The target was a GNAT family acetyltransferase from Spiroplasma.

Target sequence: MEGINFRAVFNVDNKLFFDALLVRKKVFVDEQNVDITEEIDDFDDKAYHVVGYLLNEAVCCARIYSNDNKWYWGRIAVLGKYRGKKIGNKLMDFLKDFSKKELSLHEVYIHAQNYAVNFYEKNGFKKISDVYMDTNIEHVDMKLLIENED

Starting binder sequence: QEEEEENEEIEIIMMILLIFFSKMYRKLKKEVEESGNSEEAQLLLKDFKKIYKKLKKAFKKFVESQ

Computed backbone of the complex, before any changes:
Amino acid sequence: MEGINFRAVFNVDNKLFFDALLVRKKVFVDEQNVDITEEIDDFDDKAYHVVGYLLNEAVCCARIYSNDNKWYWGRIAVLGKYRGKKIGNKLMDFLKDFSKKELSLHEVYIHAQNYAVNFYEKNGFKKISDVYMDTNIEHVDMKLLIENED
Amino acid sequence: QEEEEENEEIEIIMMILLIFFSKMYRKLKKEVEESGNSEEAQLLLKDFKKIYKKLKKAFKKFVESQ
């Protein structure tokens, strides 16, 4: 996929967050039927929000936040019409680089939807829990070790 | 088409407003706790939380009516 540009901005008072919410709404609310008032949470205003752009169009997103001394990636989404084009893998590469270089992280965690476990494993994540239910969707906790070098 | 795009923008703006209300509640709650948790301040927190719940309900109704 040519020309995808990733940006990351902290907190919610910015245009990038608006773009991230647009992607999140289309994927989690419209496609997956998550309640629109529950898709947002209290981590949003203390997270780094990531958006990938093709020209001026936001096509994918993620967020990076800390909870109980652990760092998480979450809200990982690619718009339906852009799936199957390796954008998810490019997003993973950006997240790894940002986590390492900007945040100096040695490890990150995700609460992965079970359908995406294979994708995360191919990107270096390992399962650290059994399958569990959250909001009627199967989840698995996973962990990625990040090499800490410049 | 334009109407659908405008409704989508409105929905995003409403999501952002809920985030800001939740942030304001958390900041207010912390300030009240640091200043001694007076009964008057607790009533203000309760009223703020009630407004937030009403906004969530109104937002759900708006989305369902689309």

All structures and binding effects here were predicted by computation, and none was measured.

## Mutant 1

We begin with M15S+F20L+S22Y+R26D, on the binder's first helix. M15 lay against target L21, K25, I36 and I40, and F20 against target V12 and D13. S22 hydrogen-bonded to target D42, while R26 formed salt bridges with D42 and D45.

The mutant was expected to be a far weaker binder than the start, and could not be placed reliably on the target. Shrinking a hydrophobic anchor and facing acids with an acid may both have hurt.

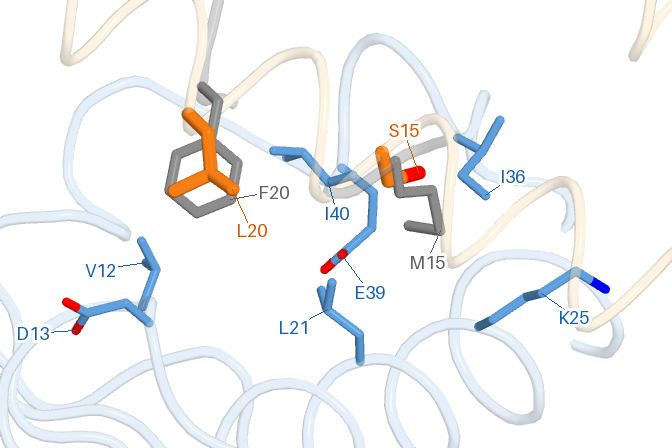
M15S and F20L, old side chains gray and new ones orange, with target residues including V12, D13, L21 and I40 in blue. Here and below, any dashes link polar atoms that lie close in one sampled model; the text counts only contacts that most of the models share.

## Mutant 2

Next came E11D+F20L+R26Y+K56D. Binder E11 paired with target K25, R26 with target D42 and D45, and K56 with target E38, while F20 rested on target V12 and D13.

These swaps were predicted to destabilize the complex severely. No trustworthy structure emerged, but removing positive charge opposite an acidic loop was a plausible cause.

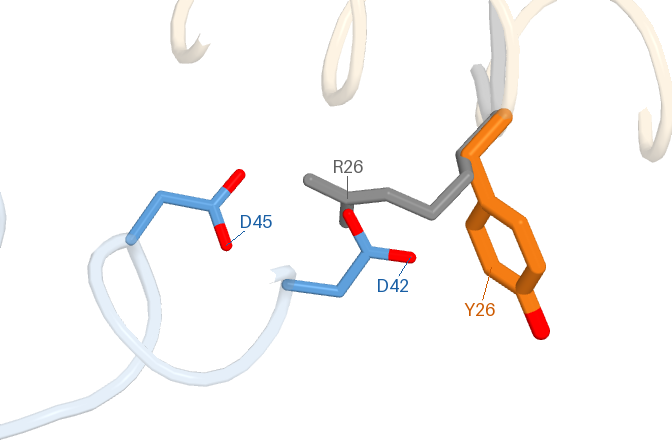
R26Y overlaid on the earlier design's pose, beside target D42 and D45.

## Mutant 3

E8A+F59I changed both binder helices. E8 leaned on target L22 and formed salt bridges with K25 and K26, close to the like charge of D30. F59 covered target I36 and T37.

A weaker binder was expected. A8 only grazed target K25, and I59 kept T37 but lost I36. Either the missing salt bridges or the reduced packing could have been responsible.

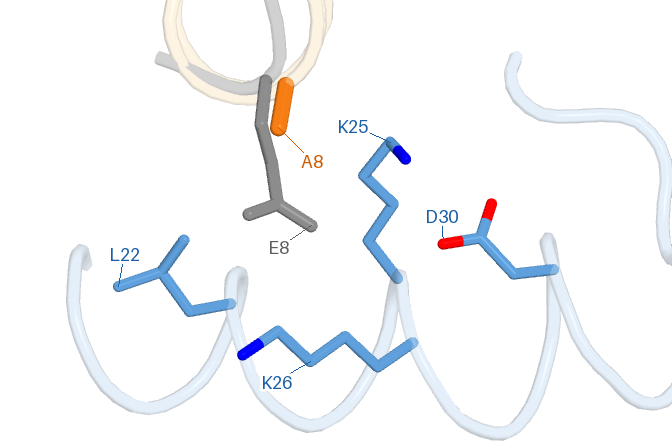
E8A with target L22, K25, K26 and D30.

## Mutant 4

In E8P+E11K+R26Y+F59L, the original glutamates both paired with target K25, and E8 also with K26. Binder R26 reached target D42 and D45, and F59 met target I36 and T37.

The prediction was a much less stable complex with no settled arrangement. Proline could have disturbed the helix, and the new lysine could have repelled target K25.

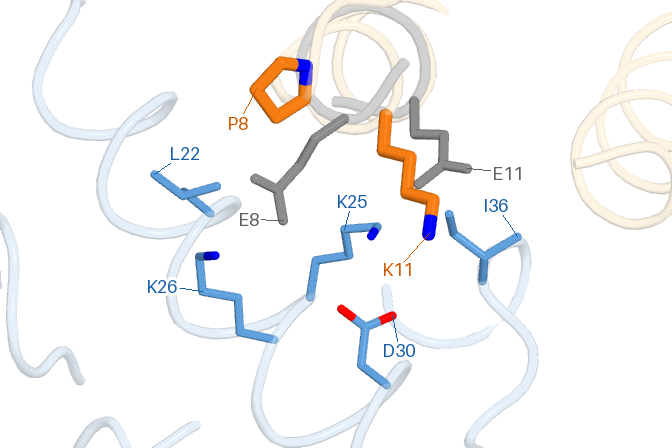
E8P and E11K superimposed on the earlier pose, near target L22, K25, K26 and D30.

## Mutant 5

L18V+F59R altered the binder where it met a target loop, with L18 against that loop's T37 and I40, and F59 against its I36 and T37.

This pair was expected to make a far weaker binder. Its placement was uncertain, though forcing a charged arginine against target I36 might have been costly.

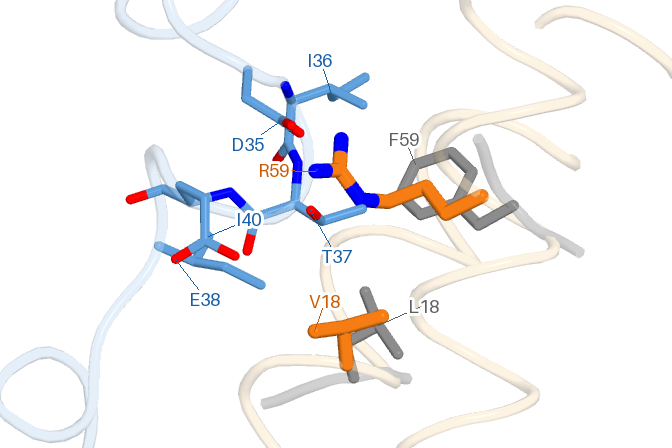
L18V and F59R laid onto the earlier pose, with target I36, T37 and I40.

## Mutant 6

F20R+F59L replaced two binder rings, F20 over target V12 and D13, and F59 over target I36 and T37.

The swaps were predicted to stabilize the complex, and both entered the running best. R20 formed a salt bridge with target D13, L59 preserved the ring's contacts, and binder I19 gained packing against target D44. The new charge pair was a likely contributor, although neither swap was tested alone.

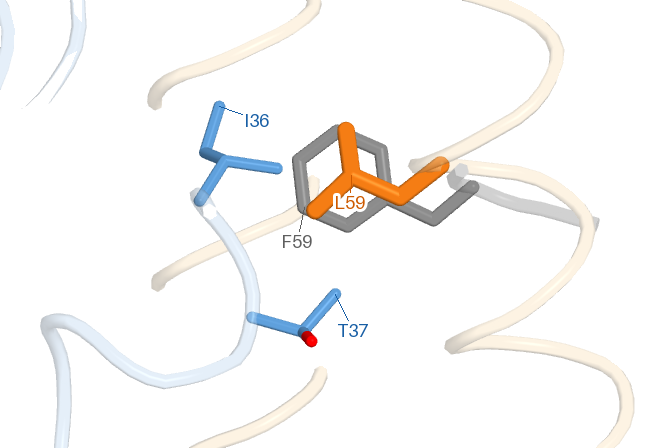
F59L beside target I36 and T37.

## Mutant 7

On that new background came E8K+I12L+I13V+L18D. Binder E8 paired with target K25 and K26, and I12 nestled among target F18, L21, L22 and K25. I13 brushed target F18, and binder L18 touched target I40.

The set was predicted to destabilize the complex greatly, leaving no dependable pose. A lysine facing lysines and an aspartate against a hydrophobic side chain were the likeliest problems.

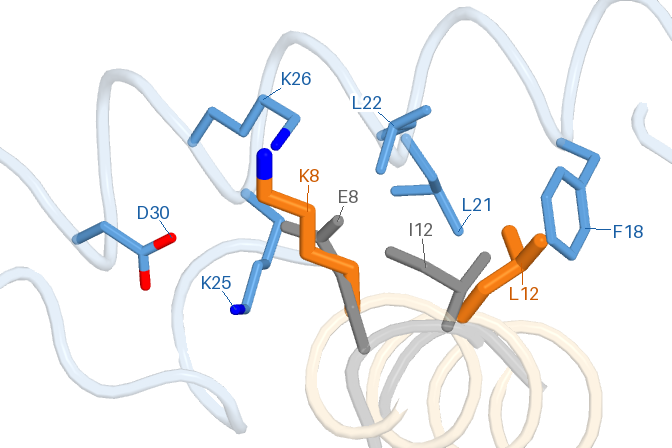
I12L and E8K on the earlier pose, with target F18, L21, L22, K25 and K26.

## Mutant 8

E8V+I13M+I19K+K60E revisited E8, the partner of target K25 and K26, and I13, at the edge of target F18. Binder I19 sat among target V12, F17, I40 and D44, while K60 paired with target D35 and touched T37.

A much weaker binder was expected. V8 lost its salt bridges, and M13 still only skimmed target F18. K19 left target V12 and F17 for a salt bridge with D42, and E60 faced the like charge of target D35. Binder M15 and I16 also lost packing. New charge pairs, including binder K23 with target D45, apparently could not repay these losses.

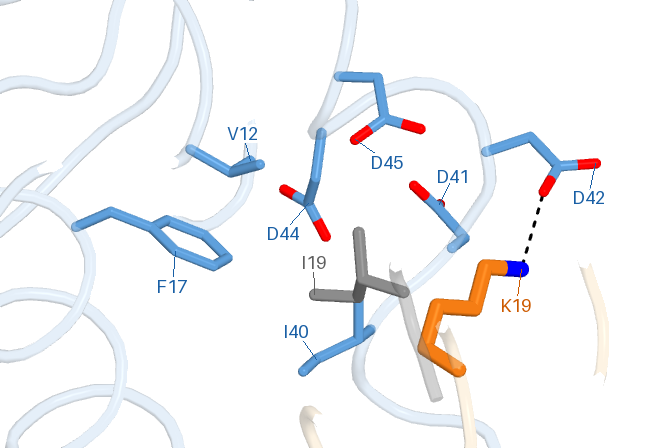
I19K among target V12, F17, I40, D41 and D42.

## Mutant 9

E9D+E11I changed two binder glutamates. E9 lay against target F18, and E11 paired with target K25 while touching I36.

Predicted binding stayed about the same, and the running best was retained. D9 still met target F18, and I11 packed against K25 without a salt bridge. Binder E8, I19 and L59 lost contact with target K26, V12 and T37, respectively. The contacts did not explain why this cost so little.

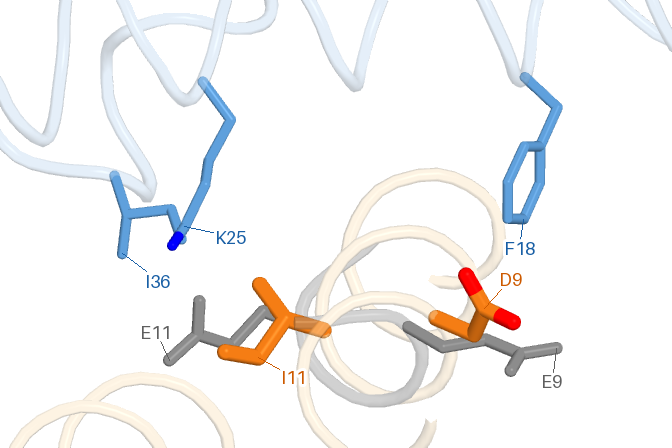
E9D and E11I with target F18, K25 and I36.

## Mutant 10

Then came E9D+I19M+R26E+L59R. Binder E9 touched target F18, and I19 occupied the patch around target V12, F17 and I40. R26 bridged to target D42 and D45, and L59 covered target I36 and T37.

Strong destabilization was predicted, with no credible placement of the binder. The reversed charge at 26 and the arginine at hydrophobic position 59 were the main suspects.

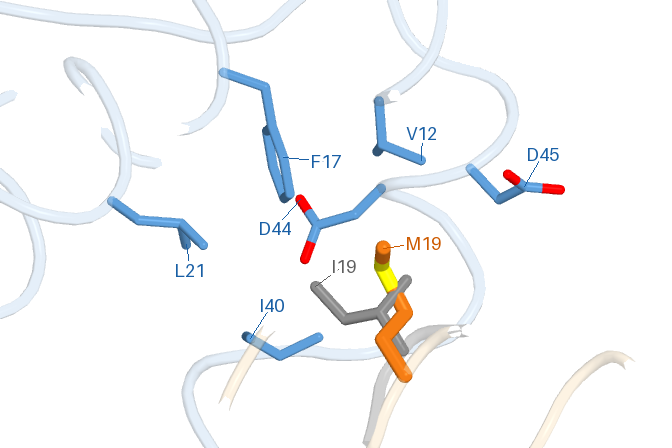
I19M amid target V12, F17, L21 and I40.

## Mutant 11

M15P+K56N replaced the binder methionine spanning target L21, K25, I36 and I40, and the lysine that touched target T37 and paired with E38.

This mutant was expected to bind far more weakly, and its pose was unresolved. A mid-helix proline probably disrupted both backbone and packing, while asparagine could not supply the lysine's charge.

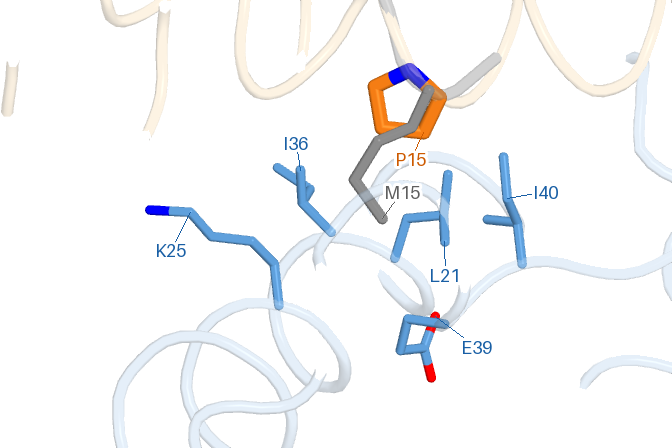
M15P overlaid on the earlier pose, facing target L21, K25, I36 and I40.

## Mutant 12

I13L+I19V+R20K+S22R ran along the binder's first helix. I13 grazed target F18, and I19 contacted target V12, F17, I40 and D44. R20 paired with target D13, and S22 hydrogen-bonded to target D42.

The result was expected to be a stronger binder and became the running best, carrying all four swaps forward. L13 packed against target F18, and V19 kept the hydrophobic partners while releasing D44. K20 held the bridge to target D13, and R22 made one to D42, though binder E11 lost target I36. Fuller packing and added charge pairing plausibly shared the credit.

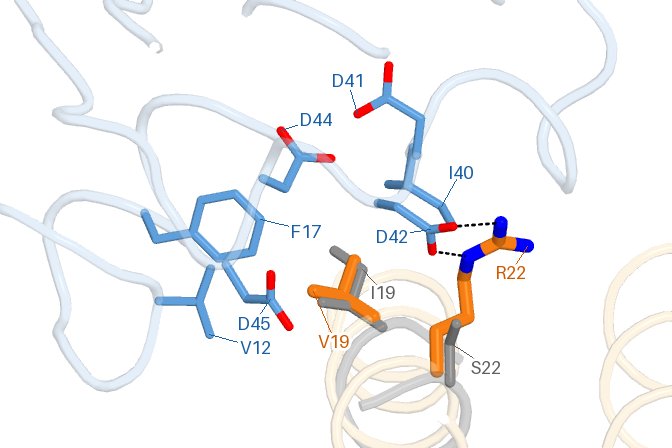
I19V and S22R with target V12, F17, I40 and D42.

## Mutant 13

E11Y+V19I+R22Y+L59E followed. Binder E11 and R22 formed salt bridges with target K25 and D42, respectively. V19 lay on target V12, F17 and I40, and L59 on target I36 and T37.

Together they were predicted to destabilize the complex sharply, and no reliable pose was found. Isoleucine had served at 19 before, so suspicion fell more on the lost salt bridges and the charge at 59.

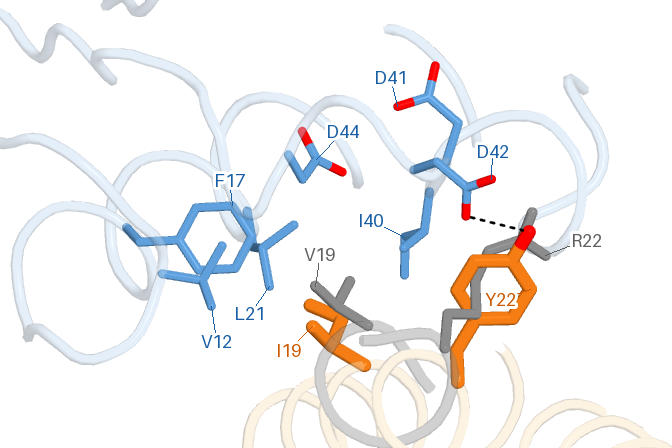
V19I and R22Y near target V12, F17, I40 and D42.

## Mutant 14

In E8K+I12V+R26K+V63Q, binder E8 had paired with target K25 and K26, and R26 with target D42 and D45. I12 had sat among target F18, L21, L22 and K25, and V63 against target I36.

The expectation was a weaker binder. Positions 12 and 63 kept their partners, and binder K26 retained the bridge to target D45 while hydrogen-bonding to the backbone of D42. K8, however, scarcely reached target K25. The lost salt bridges may have outweighed new contacts from binder K23 to target N11 and D13.

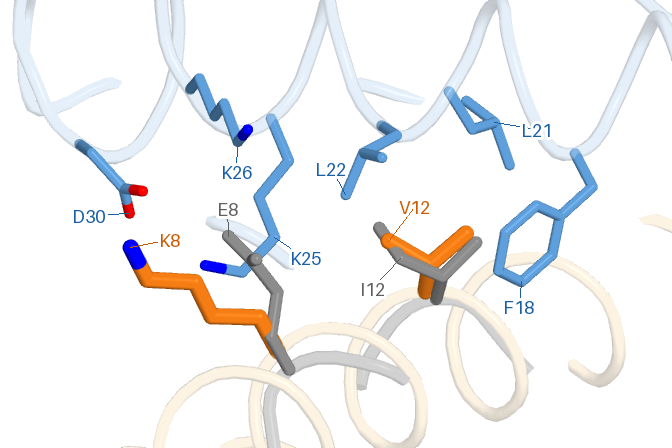
I12V and E8K opposite target F18, L21, L22, K25 and K26.

## Mutant 15

R22S+R26E+Y52Q+K60E involved binder residues facing the target's acidic loop. R22 paired with its D42, R26 with D42 and D45, and K60 with D35, while Y52 lightly touched T37 and I40.

The combination was predicted to destabilize the complex. S22 kept a hydrogen bond to target D42, and Q52 made no lasting contact. E26 and E60 sat near target D42 and D35, and binder K56 lost its bridge to E38. Repulsion probably hurt, perhaps softened by new bridges from binder K23 to target D13 and D45.

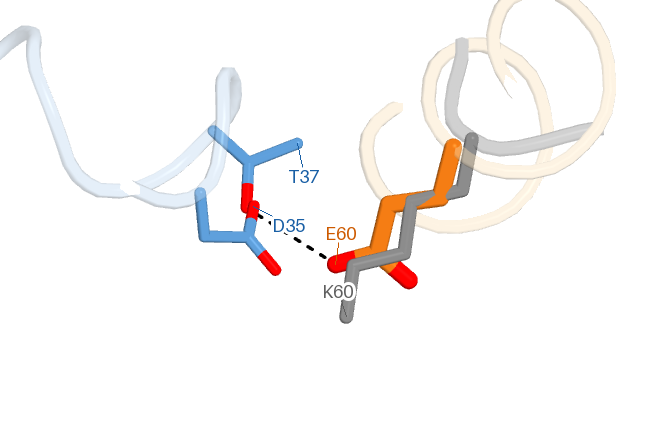
K60E beside target D35 and T37.

## Mutant 16

Before I12W+Y52L+K56N+V63I, binder I12 fitted among target F18, L21, L22 and K25, and Y52 brushed target T37 and I40. K56 paired with target E38, and V63 touched target I36.

A far weaker binder was predicted. W12 kept target F18 and L22 and hydrogen-bonded to the F18 backbone, but lost L21 and K25. Nearby binder E8 lost target L22 and K25, suggesting that tryptophan was too bulky. L52 had no steady contact and N56 no salt bridge, which may have added to the cost, while I63 stayed on target I36.

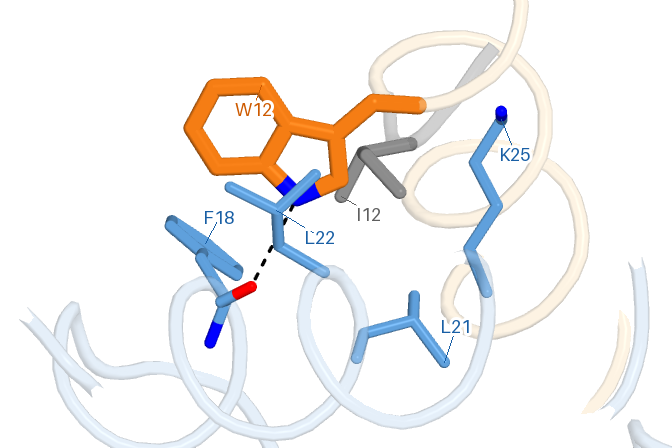
I12W with target F18, L21, L22 and K25.

## Mutant 17

E3Q+V32I changed two residues of the binder's first helix, neither in steady contact with the target.

The predicted stability of the complex was essentially unchanged, and the swaps were not kept. The new side chains also stayed clear of the target, which probably explained the result.

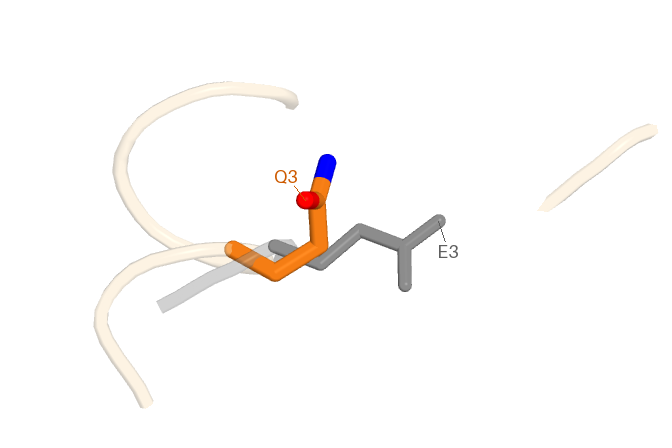
E3Q, with no target residue near enough to draw.

## What the predictions favored

The overall best was mutant 12, which differed from the start by I13L+I19V+F20K+S22R+F59L and was expected to be a far stronger binder.

Final binder sequence: QEEEEENEEIEILMMILLVKFRKMYRKLKKEVEESGNSEEAQLLLKDFKKIYKKLKKALKKFVESQ

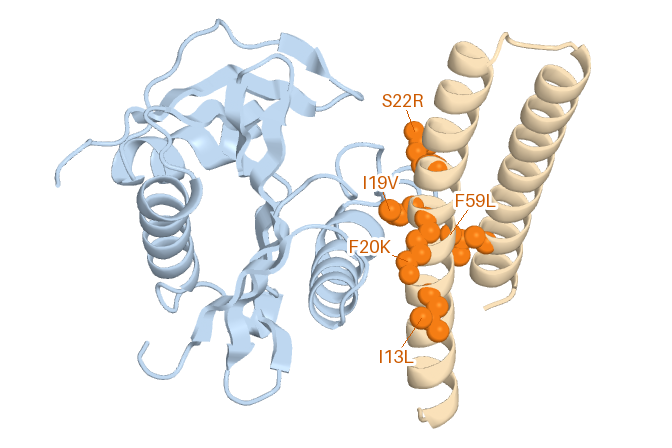
The whole final complex, target pale blue and binder pale orange, with side chains that differ from the start as orange spheres.

The predictions favored a stripe of moderately sized hydrophobic side chains. Binder I12, L13, M15 and I16 covered the target helix around F17, F18, L21 and L22. L18 and V19 extended the stripe to target I40 and V12, while L59 and V63 met target I36 from the second helix.

Around that stripe, they favored complementary charge. Binder E8 faced target K25 and K26, and positive side chains at 20, 22, 26, 56 and 60 faced the target's acidic loops, which carried D13, D35, E38, D42 and D45. The salt bridge from binder E11 appeared dispensable.

Designs predicted to bind more weakly included those with reversals of these charges, charge at 18, 19 or 59, proline in the first helix, or tryptophan at 12. Because every mutant combined swaps, each of these warnings remained an inference.